The target was a bacterial hydrolase, with the sequence: MNSKRYQCSCCNYLTLSSNSDSSFDICPVCYWENDCIQNENPDYEGGANDISLNQAKENYKKYGASDKRFLTYVRPPSEEEISIISAQK

The starting design was an antibody Fv: VH: QVQLQQSDAELVKPGASVKISCKASGYSISGNLIHWAKQKPEQGLEWIGYINAKNGETKYNEKFKGKATLTADKSSSTAYMQLNSLTSEDSAVYFCKRQTGIHWGQGTTLTVSS VL: DIQMTQSPASLSVSVGETVTITCRASENIKDALAWYQQKQGKSPQLLVYAADELKDGVPSRFSGSGSGTQYSLKINSLQSEDFGSYYCQHDLGFPWTFGGGTRLEIK

Backbone model:
């Protein structure tokens, strides 16, 4: 039953069910869309996310979401999503 | 940056069905929600529902259950809305939008006329 | 469902005037409110999100305000390009609902 979880590049919680960049999964905690180009180029704007990864990280720290537009859609991380041991792979 | 291209205007007869498309160029729509809305002339938009292109999950405004059916094709990065049993009340412009996007698609005008 | 009541339905005003458009939600929407501008034959264009956040590239003569159930869009010193229709929308949850619109016409 062990479902491997992958780290969101914006909030760092283990919220993603796939490591595949082609999935474009939306993190349920911060609402960052998993775009491999933006993840690897943190100042790149206008990918799947309108804002850059660096801006999204600042927004998360300040507001609790990658973009203020998403504040009503996000949720706090679960205990399983916080695990440091899973983040060490 | 991500652009949504909708299919061309449709002229159809009452009682028919129509399928409207919404394509995201250069982007996979899996992992996002694609929303649809209806706008009659000089009226506000009405939200129809969304589809999650990854798993096919849908949510509908109760007003449109039975009228609209949302589907998606991951391989073509295209979402679809089928409208059934058309009447003149279905004549409107229909828009699509990504949940996380800023921009609505350009709209598809549907005219239902006998 | 949350009902959005927008007023006025139309305004006839001159370039240079200041206008205020209001939107009332039937219940607290916790600042989850957007304002759109729509030109005839075009799709809605986002102006303001989260009640008072101006989208990048939107002129500063536009501003949003309000909280709870009462929200406003203010346009200072109208320009010729500001004429068109305006809509509010809540996005607190589903269904999304929109105001009935305000048509801003040149006097």
């Amino acid at each position: 039953m062990n479902s491997k979880r992958y780290q969101c590049s914006c909030c760092n919680y283990l919220t993603l069910s796939s490591n595949s960049d082609s999935s474009f999964d939306i993190c349920p905690v911060c609402y960052w869309e998993n775009d491999c180009i933006q993840n690897e180029n943190p100042d790149y704007e206008g990918g799947a996310n309108d804002i850059s990864l660096n801006q999204a990280k600042e927004n998360y720290k300040k507001y609790g979401a990658s973009d203020k537009r998403f504040l009503t859609y996000v949720r706090p991380p679960s205990e399983e999503e916080i695990s440091i041991i899973s983040a060490q792979k | 940056q991500v652009q949504l291209q909708q299919s061309d205007a449709e002229l159809v007869k009452p009682g028919a069905s129509v399928k409207i498309s919404c394509k995201a160029s250069g982007y996979s729509i899996s992992g996002n929600l694609i929303h649809w809305a209806k706008q009659k002339p000089e009226q506000g938009l009405e939200w129809i529902g969304y589809i999650n292109a990854k798993n096919g999950e849908t949510k509908y405004n109760e007003k449109f259950k039975g009228k609209a059916t949302l589907t998606a094709d991951k391989s073509s990065s295209t979402a679809y809305m089928q409208l059934n049993s058309l009447t003149s009340e279905d004549s409107a412009v229909y828009f699509c939008k990504r949940q996380t996007g800023i921009h609505w698609g350009q709209g598809t005008t549907l005219t239902v006329s006998s | 469902d949350i009902q959005m009541t927008q007023s006025p339905a139309s305004l006839s005003v001159s370039v240079g005037e200041t206008v205020t458009i209001t939107c009332r939600a039937s219940e607290n929407i916790k600042d989850a409110l957007a304002w759109y501008q729509q030109k005839q034959g075009k799709s809605p264009q986002l102006l303001v999100y989260a009640a008072d956040e101006l989208k990048d590239g939107v002129p500063s003569r536009f501003s949003g305000s309000g909280s709870g159930t009462q929200y406003s869009l203010k346009i200072n010193s109208l320009q010729s390009e500001d004429f068109g229709s305006y809509y509010c929308q809540h996005d607190l949850g589903f269904p999304w609902t929109f105001g009935g619109g305000t048509r801003l016409e040149i006097k």

All structures and binding outcomes described here were predicted by computer, and none was measured.

The first variant carried H:Y27->F in CDR-H1 (H: and L: mark the binder's heavy and light chains, target residues have no prefix, and each chain is numbered sequentially). The predicted consequence was weakened binding. The tyrosine had rested against F24, E33 and A48 and formed a hydrogen bond to E33. Phenylalanine keeps the ring but lacks the hydroxyl, which may have mattered, although no reliable complex emerged to show how. The starting design remained the parent, the best design so far.

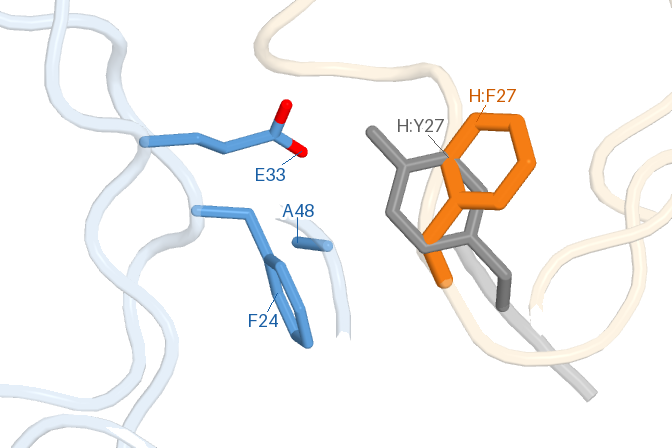
H:Y27->F near F24, E33 and A48, with the old side chain gray, the new one orange and target residues blue. The close-ups each come from a single predicted structure, whose polar contacts are dashed; the text goes by what most predictions agree on, which may be fewer bonds.

The H:N32->Y variant, also in CDR-H1, was expected to bind less tightly than the parent. Asparagine had packed against I26 and hydrogen-bonded to E33, both in target strands. The variant could not be placed with confidence, but a bulky ring plausibly fitted poorly where a small amide had sat.

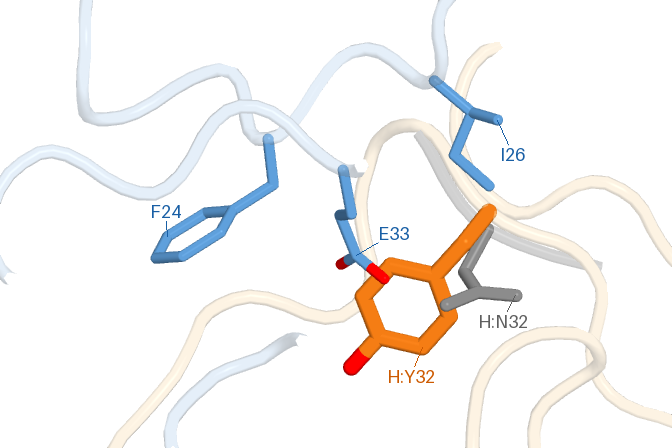
H:N32->Y beside target F24, I26 and E33.

Modeling suggested that H:S30->N, H:T100->S and L:D91->S together loosened binding. In the parent, H:S30 had bonded to the backbone of S23, and the backbone of L:D91 to T72 and Y73. H:T100, in CDR-H3, had nestled against I26, Y31 and F70 while hydrogen-bonding to E33 and, through its backbone, R69. Losing its methyl group may have cost packing, but the geometry was uncertain and no single replacement could be blamed.

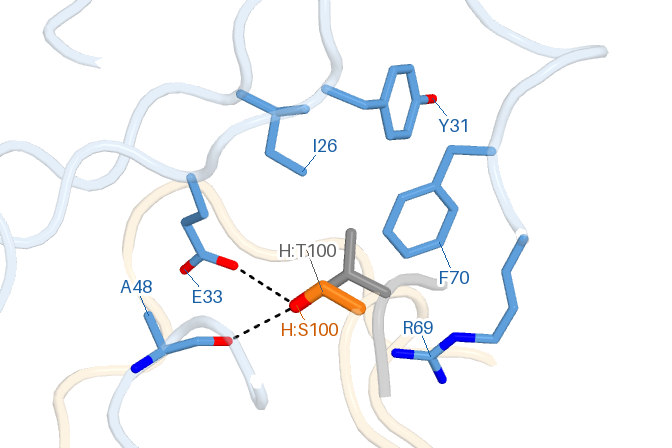
H:T100->S among target I26, Y31, E33, A48, R69 and F70.

With H:L33->N in CDR-H1, predicted binding went up. Neither side chain made steady contact with the target, and a backbone hydrogen bond from L:D91 to Y73 was lost, so the contacts did not explain the gain. An indirect effect on the loop's shape was one possibility. This variant became the parent.

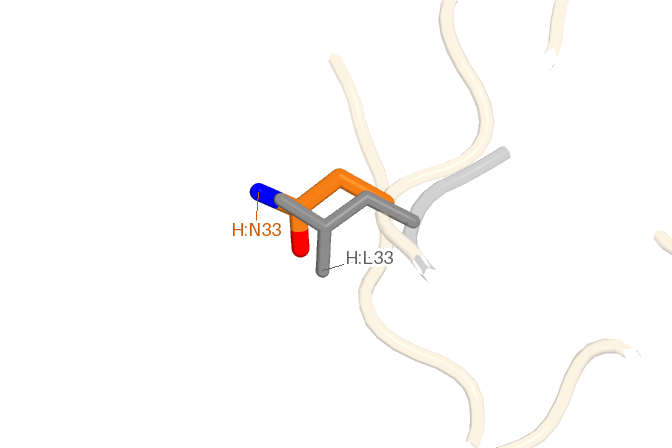
H:L33->N, with no target residue close enough to be drawn.

The computed consequence of H:R98->F in CDR-H3 was greatly weakened binding. Arginine had formed a salt bridge with E33 and a hydrogen bond to the backbone of A48. Phenylalanine offers neither charge nor a side-chain donor, which probably explained why no dependable binding mode was found.

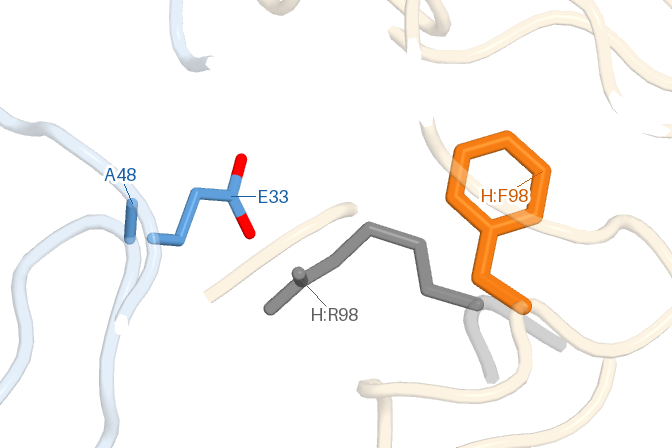
H:R98->F beside target E33 and A48.

The H:K54->H variant, in CDR-H2, was predicted to hold the target less tightly than the parent. Lysine had made a salt bridge with D25 and a hydrogen bond to S17, whereas histidine made no lasting contact. Shorter and mostly uncharged, it seemed a poor partner for the aspartate.

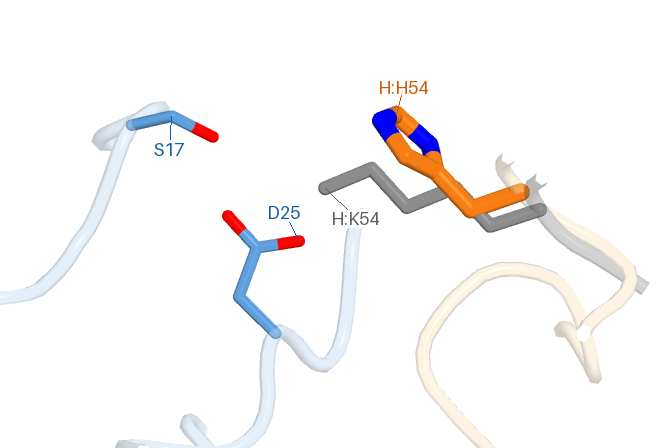
H:K54->H near target S17 and D25.

The modeled complex suggested that combining H:Y27->W, H:S28->A and H:N32->Q loosened binding. Alanine still packed against F24, and glutamine kept the asparagine's contacts with I26 and E33. Tryptophan retained F24 but lost A48. That modest difference did not identify the cause, and retaining most of the contacts had not been enough to match the parent.

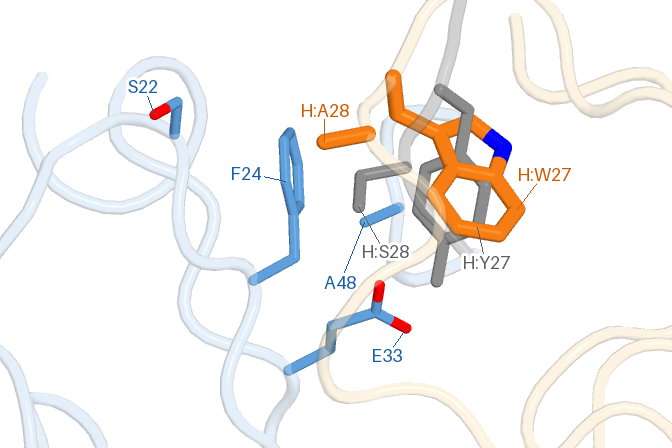
H:Y27->W and H:S28->A with target S22, F24, E33 and A48.

When H:G31->S, L:L92->V and L:W96->I were made together, predicted binding fell sharply. The original residues had only grazed the target: H:G31 at F24 and I26, and the CDR-L3 pair at T72 and Y73, respectively. Such light contacts did not account for the loss, and the variant had no trustworthy pose. The glycine may have permitted a particular loop shape, or the large light-chain residues may have supported their neighbors.

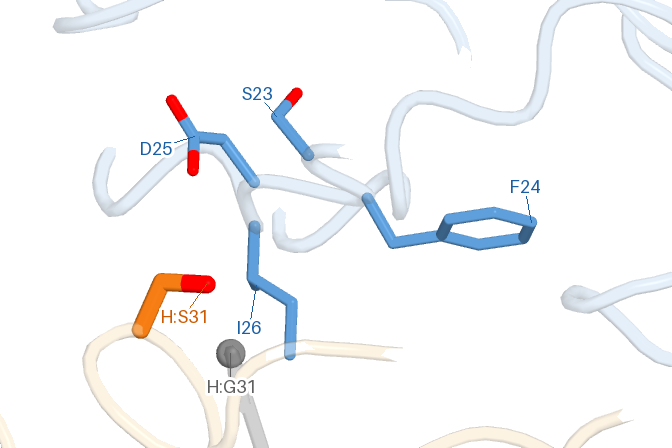
H:G31->S beside target S23, F24, D25 and I26.

H:Y27->F was then tried on the parent carrying H:N33, and the predicted consequence was again weaker binding. Phenylalanine stayed against F24 but lost A48, and the backbone hydrogen bond between H:Q1 and G46 disappeared. In this parent the tyrosine had shown no hydrogen bond to E33, so its advantage may have lain in how it seated this edge of the binder.

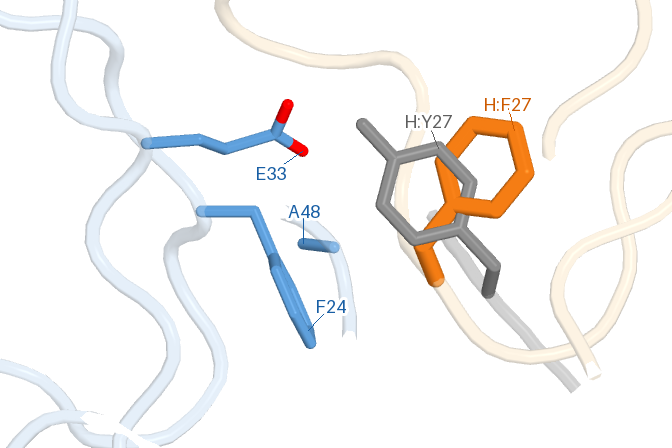
H:Y27->F with target F24, E33 and A48.

The H:N32->L variant was expected to bind far less tightly than the parent. Leucine is close to asparagine in size and might have packed against I26, but its side chain could not reproduce the hydrogen bond to E33. No convincing complex was obtained. Together with the tyrosine result, this suggested a preference for a compact polar group beside the carboxylate.

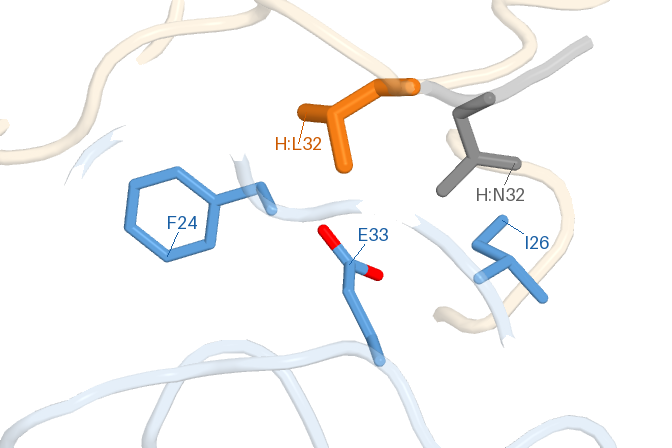
H:N32->L near target F24, I26 and E33.

Modeling indicated that H:Y27->F, H:R98->V and H:G101->H together loosened binding greatly. The first had already been unfavorable alone, and the second removed the charge that paired with E33. The third added bulk where the glycine backbone had bonded to R69. The variant's placement was uncertain, and the separate costs could not be distinguished.

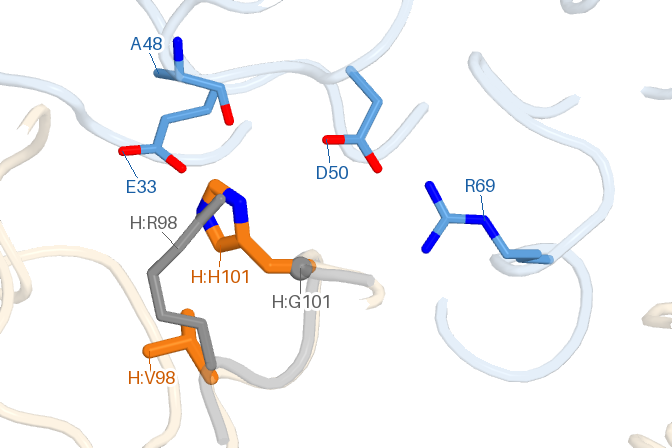
H:G101->H and H:R98->V with target E33, A48, D50 and R69.

With L:A50->K in CDR-L2, computed binding dropped steeply. Alanine had lain against K68, in a target helix that also carries R69. Although no reliable pose showed the effect, a long cation there would probably have met both crowding and repulsion.

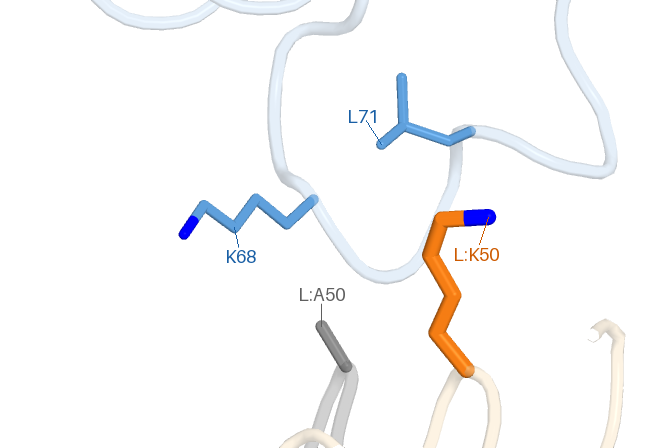
L:A50->K beside target K68 and L71.

The predicted consequence of H:I29->H in CDR-H1 was strengthened binding. Isoleucine had made no persistent target contact, while histidine brushed S22, S23 and F24. Meanwhile H:Y27 lost its packing against A48, and H:S28 its packing against F24. The loop may have settled differently, but these exchanges did not clearly explain the gain. The variant, now carrying H:H29 and H:N33, became the parent.

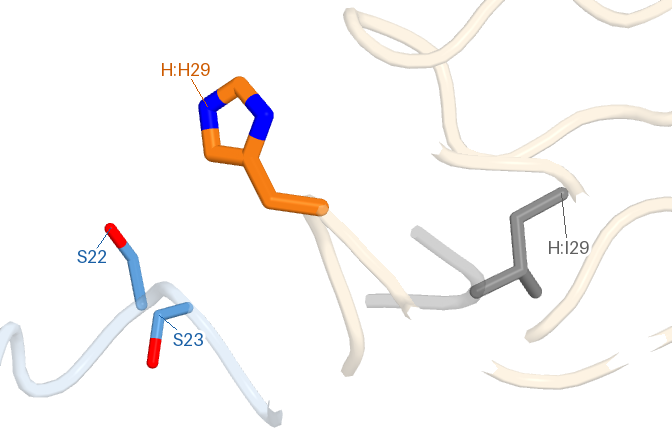
H:I29->H near target S22 and S23, with the old binder laid onto the new pose.

The H:S30->T variant was expected to bind less tightly than this parent. Serine had lightly touched S23, F24 and E33, and threonine instead skimmed S23 and D25. H:Y27 regained A48 and H:Q99 gained a hydrogen bond to Y31, but H:R98 lost its bond to the A48 backbone. The branched side chain may have shifted the loop, though the mixed changes gave no clear cause.

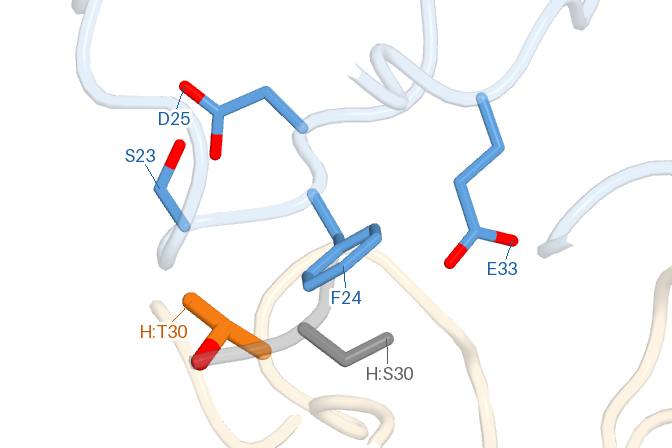
H:S30->T among target S23, F24, D25 and E33.

The modeled complex suggested that H:K54->V loosened binding severely. The salt bridge with D25 vanished, valine found no steady partner, and a new hydrogen bond from H:Q99 to Y31 did not compensate. As with histidine, the likely deficit was the loss of lysine's reach and positive charge.

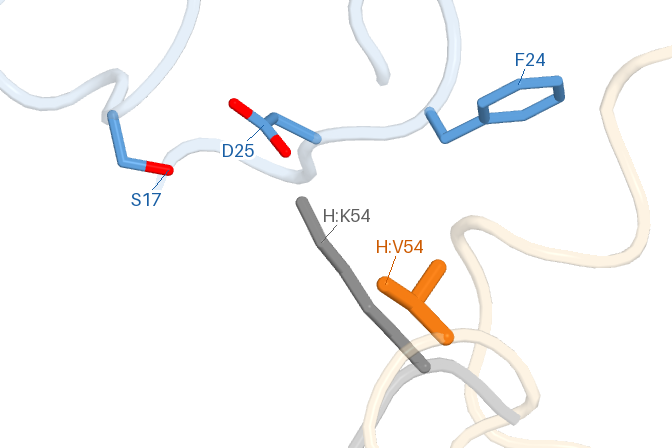
H:K54->V near target S17, F24 and D25.

With H:S30->T, H:K54->V and H:I102->S combined, predicted binding went down. Threonine made no stable contact, valine packed against F24 in place of the lysine's bridge to D25, and serine hydrogen-bonded to D50 where isoleucine had packed. Elsewhere H:Y27 engaged D35 and H:H29 packed against F24, but H:N32 lost its bond to E33, while H:Q99 and H:T100 lost their packing against Y73 and Y31, respectively. The setback was smaller than with H:K54->V alone, perhaps because the new contacts partly compensated.

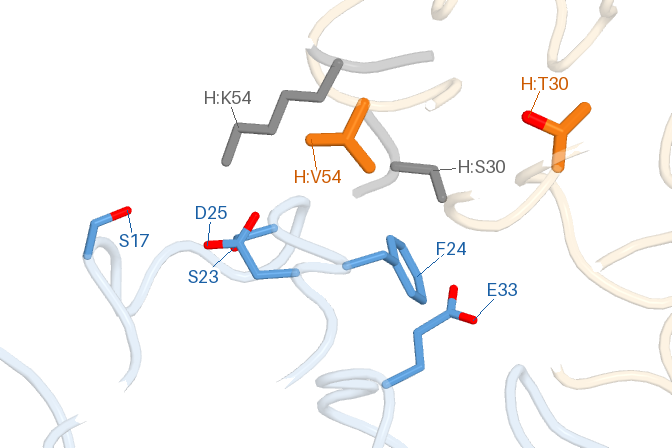
H:K54->V and H:S30->T with target S17, S23, F24, D25 and E33.

The computed consequence of H:G26->E, H:S30->N and L:Y49->G was stronger binding. Where serine had made only glancing contacts, asparagine hydrogen-bonded to D25 and the backbone of S23. H:E26, like the glycine before it, had no steady target contact. Removing the framework tyrosine left little contact between that position and R69, and L:D52 gained a salt bridge with K68. H:Y27 also recovered A48, although H:R98 lost its bond to that residue's backbone and H:K97 approached the like-charged R69. The new polar contacts plausibly outweighed these costs, but none of the replacements had been tested alone, and H:S30->N had earlier appeared in an unfavorable combination. All three were kept.

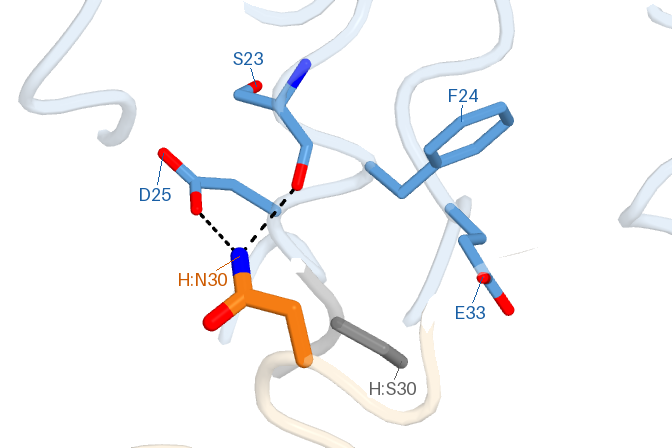
H:S30->N beside target S23, F24, D25 and E33.

This variant was the best overall, differing from the start by H:G26->E, H:I29->H, H:S30->N, H:L33->N and L:Y49->G. It was predicted to bind far better than the starting design, with moderate confidence in its modeled interface.

Its sequence was: VH: QVQLQQSDAELVKPGASVKISCKASEYSHNGNNIHWAKQKPEQGLEWIGYINAKNGETKYNEKFKGKATLTADKSSSTAYMQLNSLTSEDSAVYFCKRQTGIHWGQGTTLTVSS VL: DIQMTQSPASLSVSVGETVTITCRASENIKDALAWYQQKQGKSPQLLVGAADELKDGVPSRFSGSGSGTQYSLKINSLQSEDFGSYYCQHDLGFPWTFGGGTRLEIK

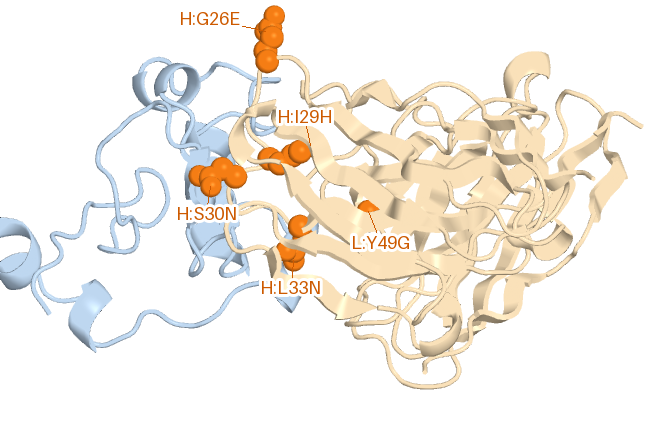
The whole final complex, with the target pale blue, the binder pale orange and the side chains that differ from the start as orange spheres.

The predictions favored long, positively charged side chains opposite the target's acidic strand residues: arginine at H:98 for E33 and lysine at H:54 for D25. In CDR-H1 they favored tyrosine at H:27 against F24 and A48, and a compact amide at H:32 beside I26 and E33. Histidine at H:29 and asparagine at H:33 each did better than the original aliphatic residue despite little or no direct contact. Asparagine at H:30 offered hydrogen bonds to S23 and D25, though its support came only from a combination.

Across the rest of the favored interface, H:T100 packed against Y31 and F70, and CDR-L3 met T72 and Y73. The target's K68 was accommodated by a small residue at L:50 and the acids L:D52 and L:E53. The predictions argued against removing the positive charge at H:54 or H:98, placing lysine against K68, exchanging H:Y27 for phenylalanine, putting threonine at H:30, or introducing a hydrophobic or aromatic side chain at H:32.